# Nanobody variants against a bacterial VOC domain-containing protein

The target is a bacterial VOC domain-containing protein, possibly a single domain of it: MSQSLFLVTLVVDDYDRAKDFYCGALGFDCLQDDVQPDGKRWVVVGPTGEDGAAFLLAQAANDRQMAAMGNQTGGRVGFFLKTDDFARDHSSMLANGVQFLEGPRHEVYGTVAVFSDPYGNTFDLIEHVAG

The site combines exposed strands, a glycine-rich loop and neighbouring helices, offering both hydrophobic side chains and backbone groups free to form hydrogen bonds.

The starting binder is a 122-residue nanobody: QVQLVESGGGVVQPGRSLRLSCAASGFTGGFLRMGWYRQAPGKQRELVASIIVGISLANYADSVKGRFTISRDNSKNTMYLQMNSLKPEDTAVYYCATRRYSPSSYETLYHWGQGTQVTVSS

Predicted complex (target, then binder):
Amino acid sequence: MSQSLFLVTLVVDDYDRAKDFYCGALGFDCLQDDVQPDGKRWVVVGPTGEDGAAFLLAQAANDRQMAAMGNQTGGRVGFFLKTDDFARDHSSMLANGVQFLEGPRHEVYGTVAVFSDPYGNTFDLIEHVAG
Amino acid sequence: QVQLVESGGGVVQPGRSLRLSCAASGFTGGFLRMGWYRQAPGKQRELVASIIVGISLANYADSVKGRFTISRDNSKNTMYLQMNSLKPEDTAVYYCATRRYSPSSYETLYHWGQGTQVTVSS
Repeated sequence: MSQSLFLVTLVVDDYDRAKDFYCGALGFDCLQDDVQPDGKRWVVVGPTGEDGAAFLLAQAANDRQMAAMGNQTGGRVGFFLKTDDFARDHSSMLANGVQFLEGPRHEVYGTVAVFSDPYGNTFDLIEHVAG
Repeated sequence: QVQLVESGGGVVQPGRSLRLSCAASGFTGGFLRMGWYRQAPGKQRELVASIIVGISLANYADSVKGRFTISRDNSKNTMYLQMNSLKPEDTAVYYCATRRYSPSSYETLYHWGQGTQVTVSS
């Protein structure tokens, strides 16, 4: 018997703008992009791999959701993107225009730097120490 | 230390215009969100306009839609609020605010200016 948390909702202004960033700049896969019976789109993006969650992109439908865009956690870093090679991915993301909000920090648990998506959602890019 | 300085407030007749400016200094990174808030006597502070910097998306309170325009000049770290067709109900102290990442606290924080008075009366 097993459970997993497989989707996290991201409130966005436009599905395709968000896909361009997550799939283009971050290198995620577009795992699904389907029109639902009610006319809404079901858009799922995520890193390639068999574990971890993916993002469900949800287009803001009202002022409350627009206000939450880029601020779903009240200012805390909300997401943690694990990498097996920080230097490779940090360099690639910078070359793709990803905004890093600090330089790399070398902590006892690993190498980390905070970056943001265009909406202002903040992420750790983190490589854990080997071990 | 982030510092925000508002300017451009004053006393004007109904139907006239004012342009508020917010100059930001004392930081090493960009803003994630910028906005204008106002507080009228006896009222709670309310959002007037905001912009999500990374996608340049502006949002406005219903009471100012079509009359006010938020904008920014990245080269000067300055935000503006163009206020047209001013009404007595727009009388308030106007505050600029920004949300930016603070590495020392490991979170995004809002920073506020001291405010500028706008008075609309005949």

Every structure and effect described here comes from modelling the interface, not from measurement. Numbering is sequential along each chain and follows no antibody scheme. All replacements are in the binder, and each mutant is compared with the template, the best design up to that point.

## 1. Position 101 in CDR3

Tyr101→Arg is predicted to bind far worse. The tyrosine lies against target Leu101, Glu102 and Val114, whereas the arginine mutant cannot be placed reliably. This largely hydrophobic patch probably suits a ring better than a flexible cation, despite the nearby glutamate.

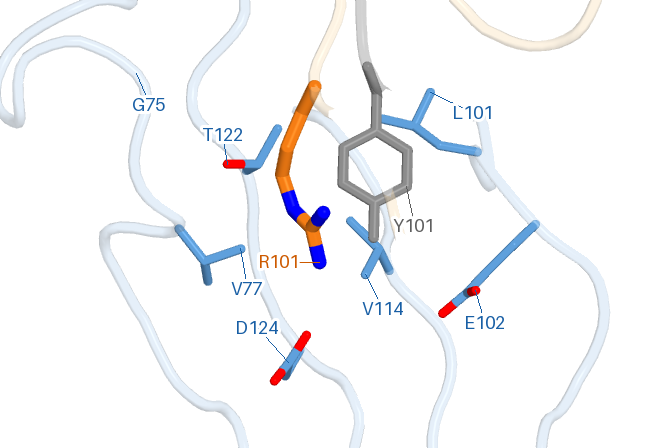
Tyr101→Arg with target Leu101, Glu102 and Val114, showing the old side chain in gray, the new one in orange and target residues in blue. Here and below, any dashes link polar atoms that lie close in one sampled model; the discussion ignores those that don't recur across predictions.

## 2. Positions 55 in CDR2 and 106 in CDR3

Ile55→Leu + Tyr106→Leu scores far below the template. Ile55 normally touches target Asp13, Arg17, Pro118 and Tyr119, while Tyr106 covers target Val77 and Val114 and hydrogen-bonds to Asp124. The leucines are hydrophobic but differently shaped, and no dependable complex emerges. Either could be responsible.

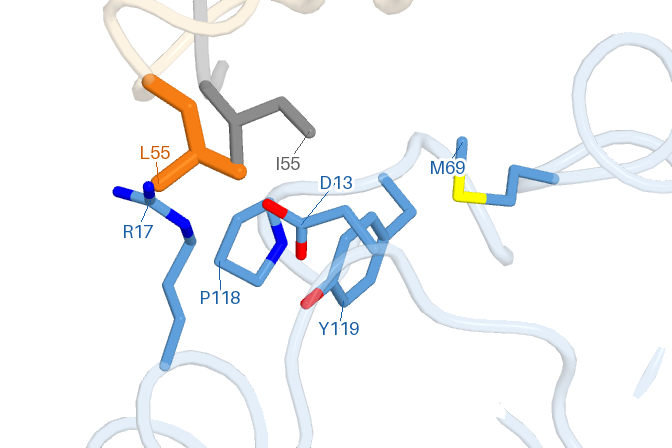
Ile55→Leu with target Asp13, Arg17, Pro118 and Tyr119.

## 3. Positions 55 in CDR2 and 108 in CDR3

With Ile55→Trp + Thr108→Tyr, the modelled interface deteriorates sharply. Thr108 hydrogen-bonds to the backbone of target Gly75 through both its own backbone and its side chain. Large rings may crowd this close approach or the surroundings of position 55, but the mutant's placement is too uncertain to tell.

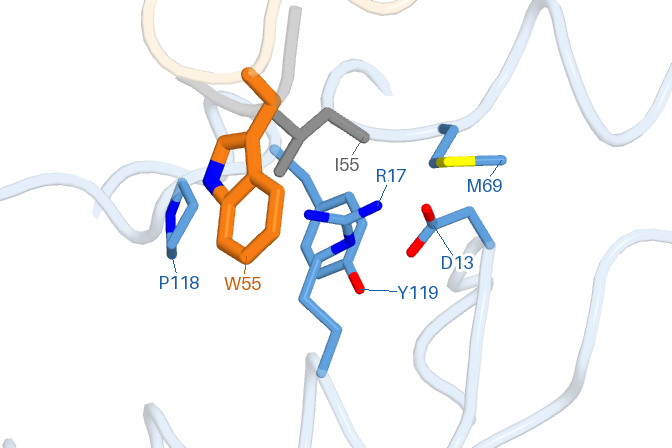
Ile55→Trp, laid onto the template's pose, with target Arg17, Pro118 and Tyr119.

## 4. Position 106 in CDR3

Tyr106→Phe scores below the template. Without its hydroxyl, the ring loses the hydrogen bond to target Asp124 and leaves Val77 and Val114 for target Arg105. A ring here may need a polar anchor to sit favorably.

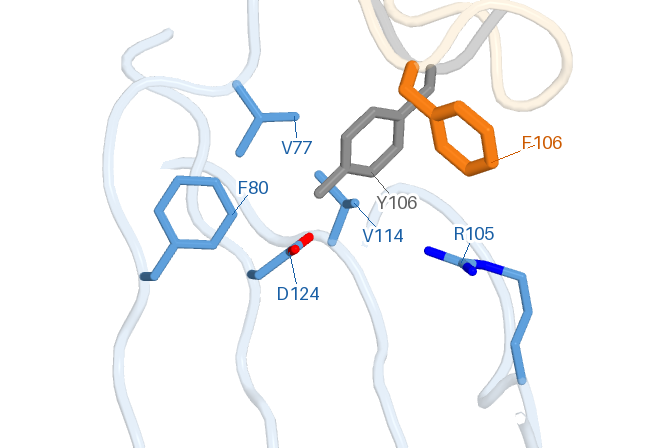
Tyr106→Phe with target Val77, Arg105, Val114 and Asp124.

## 5. Position 54 in CDR2

Gly54→Gln is predicted to bind better and becomes the template. Glycine only grazes target Pro118. Glutamine rests against it and hydrogen-bonds to target Gln99, Ser116 and the Asp117 backbone, so the gain plausibly comes from an amide reaching unused polar partners. Nearby, contact with target Asp13 passes from binder Ile55 to Leu57.

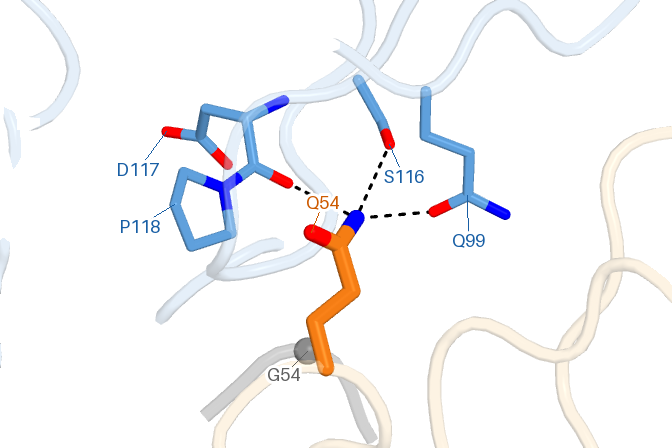
Gly54→Gln with target Gln99, Ser116, Asp117 and Pro118.

## 6. Positions 99 and 103 in CDR3

Arg99→Asn + Pro103→Tyr scores far below the template. Arg99 hydrogen-bonds to target Asn71 and the Gly70 backbone, but asparagine, probably too short, keeps no lasting contact. Tyr103 leans on target Glu102, which proline only brushes. Other CDR3 contacts shift too, and the two replacements' effects cannot be separated.

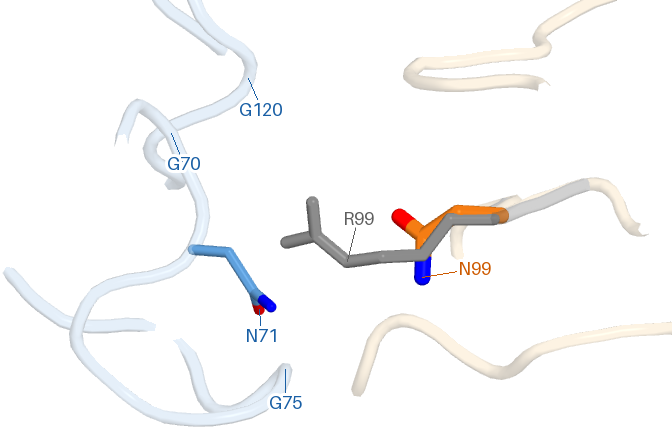
Arg99→Asn with target Gly70, Asn71 and Gly75.

## 7. Positions 54 in CDR2 and 101 in CDR3

Gln54→Thr + Tyr101→Phe is predicted to bind much worse, with no trustworthy binding arrangement. Threonine is probably too short for glutamine's hydrogen bonds, while phenylalanine removes the hydroxyl from the ring lying on target Leu101 and Val114. Either loss may matter.

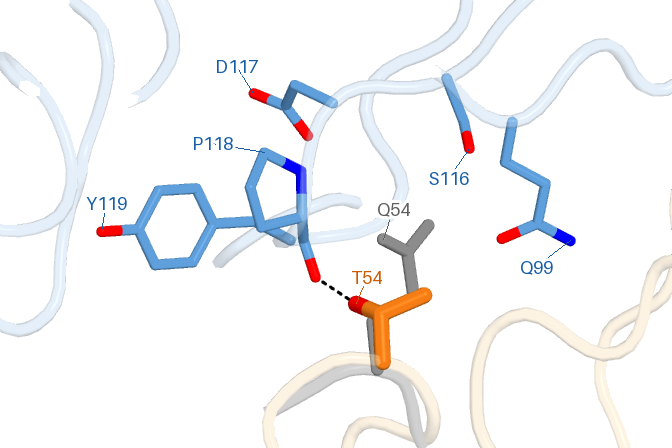
Gln54→Thr with target Gln99, Ser116, Asp117 and Pro118.

## 8. Positions 32 in CDR1 and 101 in CDR3

After Leu32→Arg + Tyr101→Phe, the modelled interface deteriorates severely. Leu32 contacts target Leu101 and Gly120, where a charge could be costly to bury. However, this mutant shares both Phe101 and an unresolved pose with the previous one, so the missing hydroxyl is also a candidate.

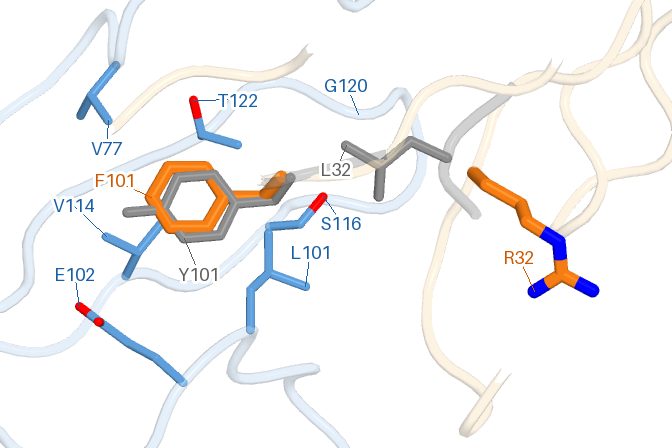
Leu32→Arg + Tyr101→Phe with target Leu101, Val114 and Gly120.

## 9. Position 52 in CDR2

Ile52→Pro scores far below the template. Isoleucine makes hydrophobic contact with target Met69 and Tyr119, and the proline mutant finds no convincing fit. Proline shortens the side chain and removes a backbone NH, which may also distort CDR2.

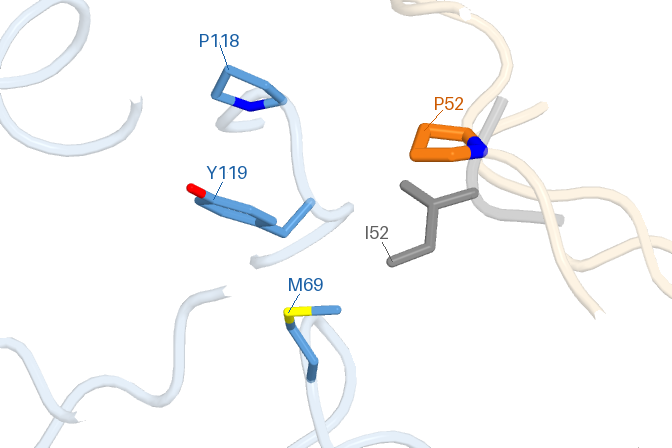
Ile52→Pro with target Met69, Pro118 and Tyr119.

## 10. Position 57 in CDR2

Leu57→Ile is predicted to bind worse. The residue still touches target Asp13 but trades Met66 for Met69. Elsewhere, binder Asn59 gains target Ala67 and binder Tyr106 loses target Val114. Leucine, branching farther from the backbone, may reach the target's Met66 helix more easily.

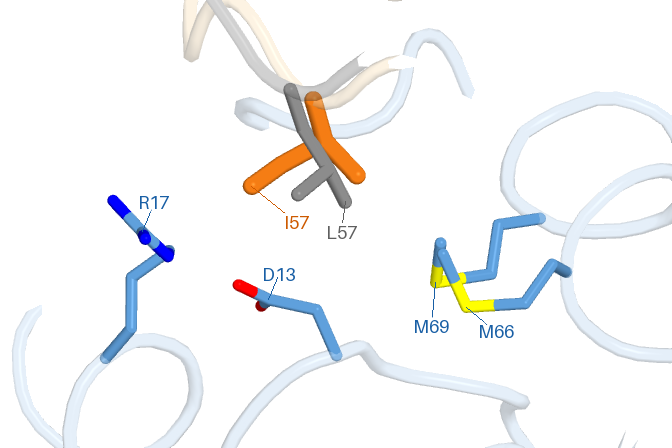
Leu57→Ile with target Asp13, Met66 and Met69.

## 11. Positions 30 in CDR1 and 106 in CDR3

With Gly30→Ala + Tyr106→Gly, the modelled interface improves, and both replacements enter the template. Position 30 only skims target Gln99 before and after. Gly106 gives up the tyrosine's contacts with target Val114 and Asp124 and hardly reaches Val77. The contacts do not explain the gain.

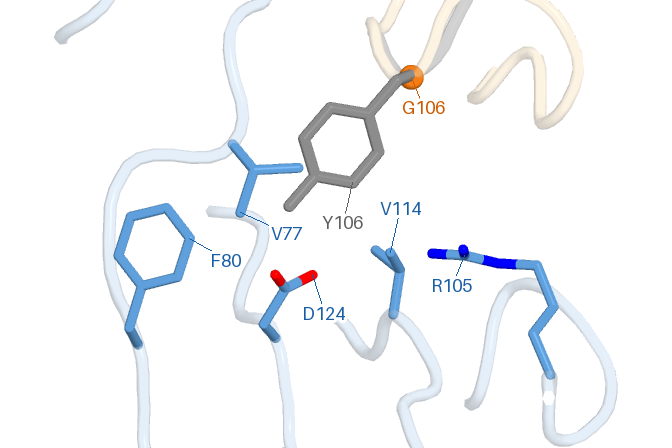
Tyr106→Gly with target Val77, Val114 and Asp124.

## 12. Positions 99 and 108 in CDR3

Arg99→Gln + Thr108→Ser scores above the template, and both are carried forward. Binder Gln99 hydrogen-bonds to target Asn71, replacing arginine's bond to the Gly70 backbone. Ser108 lacks threonine's side-chain bond to target Gly75 but keeps the backbone bond and nestles against that residue. Smaller, neutral side chains may fit this loop better, though neither replacement is tested alone. Binder Leu32 also loses contact with target Gly120.

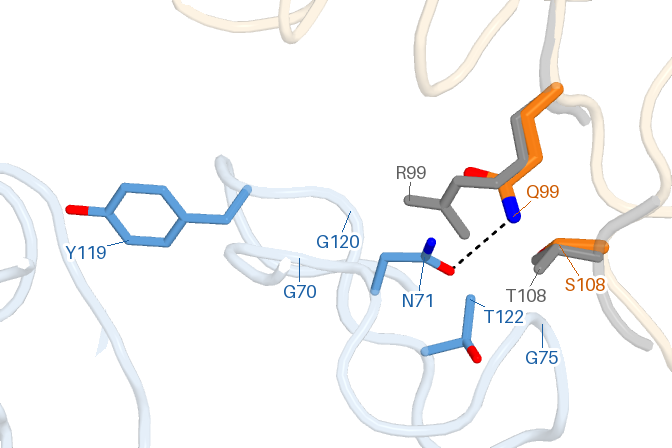
Arg99→Gln + Thr108→Ser with target Gly70, Asn71 and Gly75.

## 13. Positions 52 in CDR2 and 103 in CDR3

Ile52→Met + Pro103→Tyr is predicted to bind far worse. Methionine retains target Met69 and Tyr119, while tyrosine keeps proline's contact with target Glu102 and adds a hydrogen bond to the Leu101 backbone. These contacts leave the drop unexplained. Tyr103 also appears in mutant 6, but never alone.

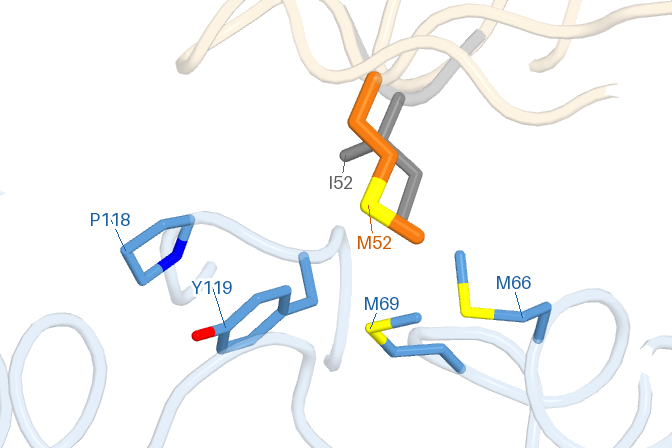
Ile52→Met with target Met66, Met69 and Tyr119.

## 14. Position 103 in CDR3

Pro103→Asn scores below the template. Proline sits against target Glu102, whereas asparagine makes only glancing contact with Glu102 and Leu101. The proline ring probably supplies both a compact contact surface and a useful restraint on CDR3.

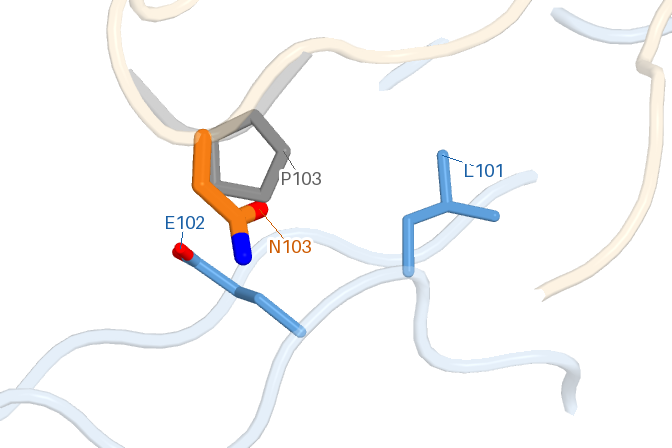
Pro103→Asn with target Leu101 and Glu102.

## 15. Position 106 in CDR3

Gly106→Tyr leaves predicted binding about the same, so the template keeps glycine. Tyrosine regains target Val77, Val114 and the Asp124 hydrogen bond, apparently without net benefit. This hints that Ala30 contributes to the gain in mutant 11, although the template has since changed at positions 99 and 108.

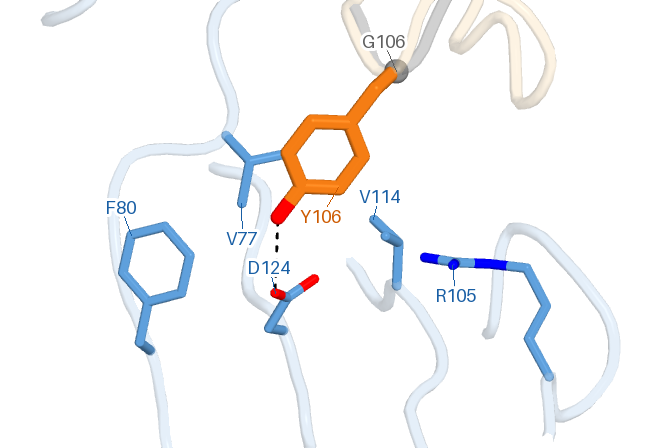
Gly106→Tyr with target Val77, Val114 and Asp124.

## 16. Positions 55 in CDR2 and 101 in CDR3

With Ile55→Val + Tyr101→Asp, the modelled interface deteriorates greatly and the binder has no reliable position. Valine offers less surface to target Arg17, Pro118 and Tyr119. Aspartate would replace the ring on target Leu101 and Val114 with a negative charge near Glu102. Both are plausible causes.

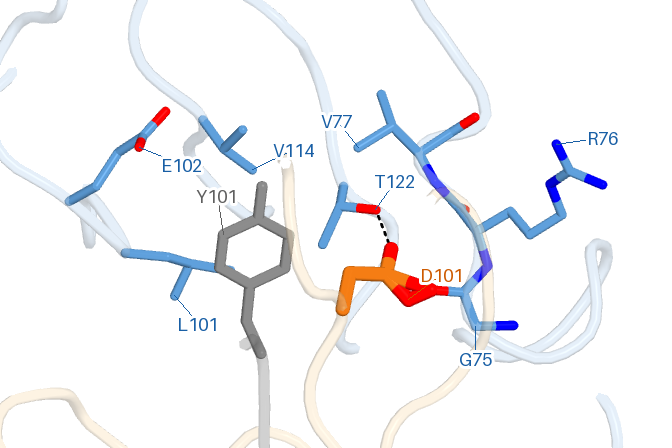
Tyr101→Asp with target Leu101, Glu102 and Val114.

## The best design and what the target favors

Mutant 12 is the best design and scores far above the start. It carries Gly30→Ala + Gly54→Gln + Arg99→Gln + Tyr106→Gly + Thr108→Ser.

Its sequence is: QVQLVESGGGVVQPGRSLRLSCAASGFTGAFLRMGWYRQAPGKQRELVASIIVQISLANYADSVKGRFTISRDNSKNTMYLQMNSLKPEDTAVYYCATQRYSPSSGESLYHWGQGTQVTVSS

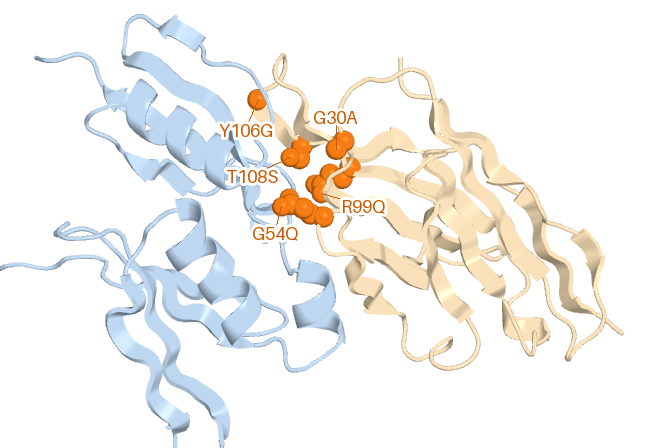
The final complex, with the target in pale blue, the binder in pale orange and side chains that differ from the start as orange spheres.

The predictions favor closely fitted hydrophobic contacts in two areas. Binder Ile52, Ile55 and Leu57 cover the surface around target Met66, Met69, Pro118 and Tyr119. Binder Leu32, Tyr101 and Pro103 meet target Leu101, Val114 and Glu102. The evidence for positions 32 and 55 comes only from paired replacements.

Around these areas, the predictions favor neutral polar residues: Gln54 reaching target Gln99 and the Asp117 backbone, and binder Gln99 together with Ser108 along target Asn71 and Gly75. With Ala30 present, glycine and tyrosine serve about equally at position 106, so extra contacts need not mean a better design.

The replacements to avoid are arginine at 101, proline at 52 and, less severely, isoleucine at 57, asparagine at 103 and phenylalanine at 106. Large rings at 55, 103 or 108, arginine at 32, and phenylalanine or aspartate at 101 also merit caution, since every pair containing one is predicted to bind far worse.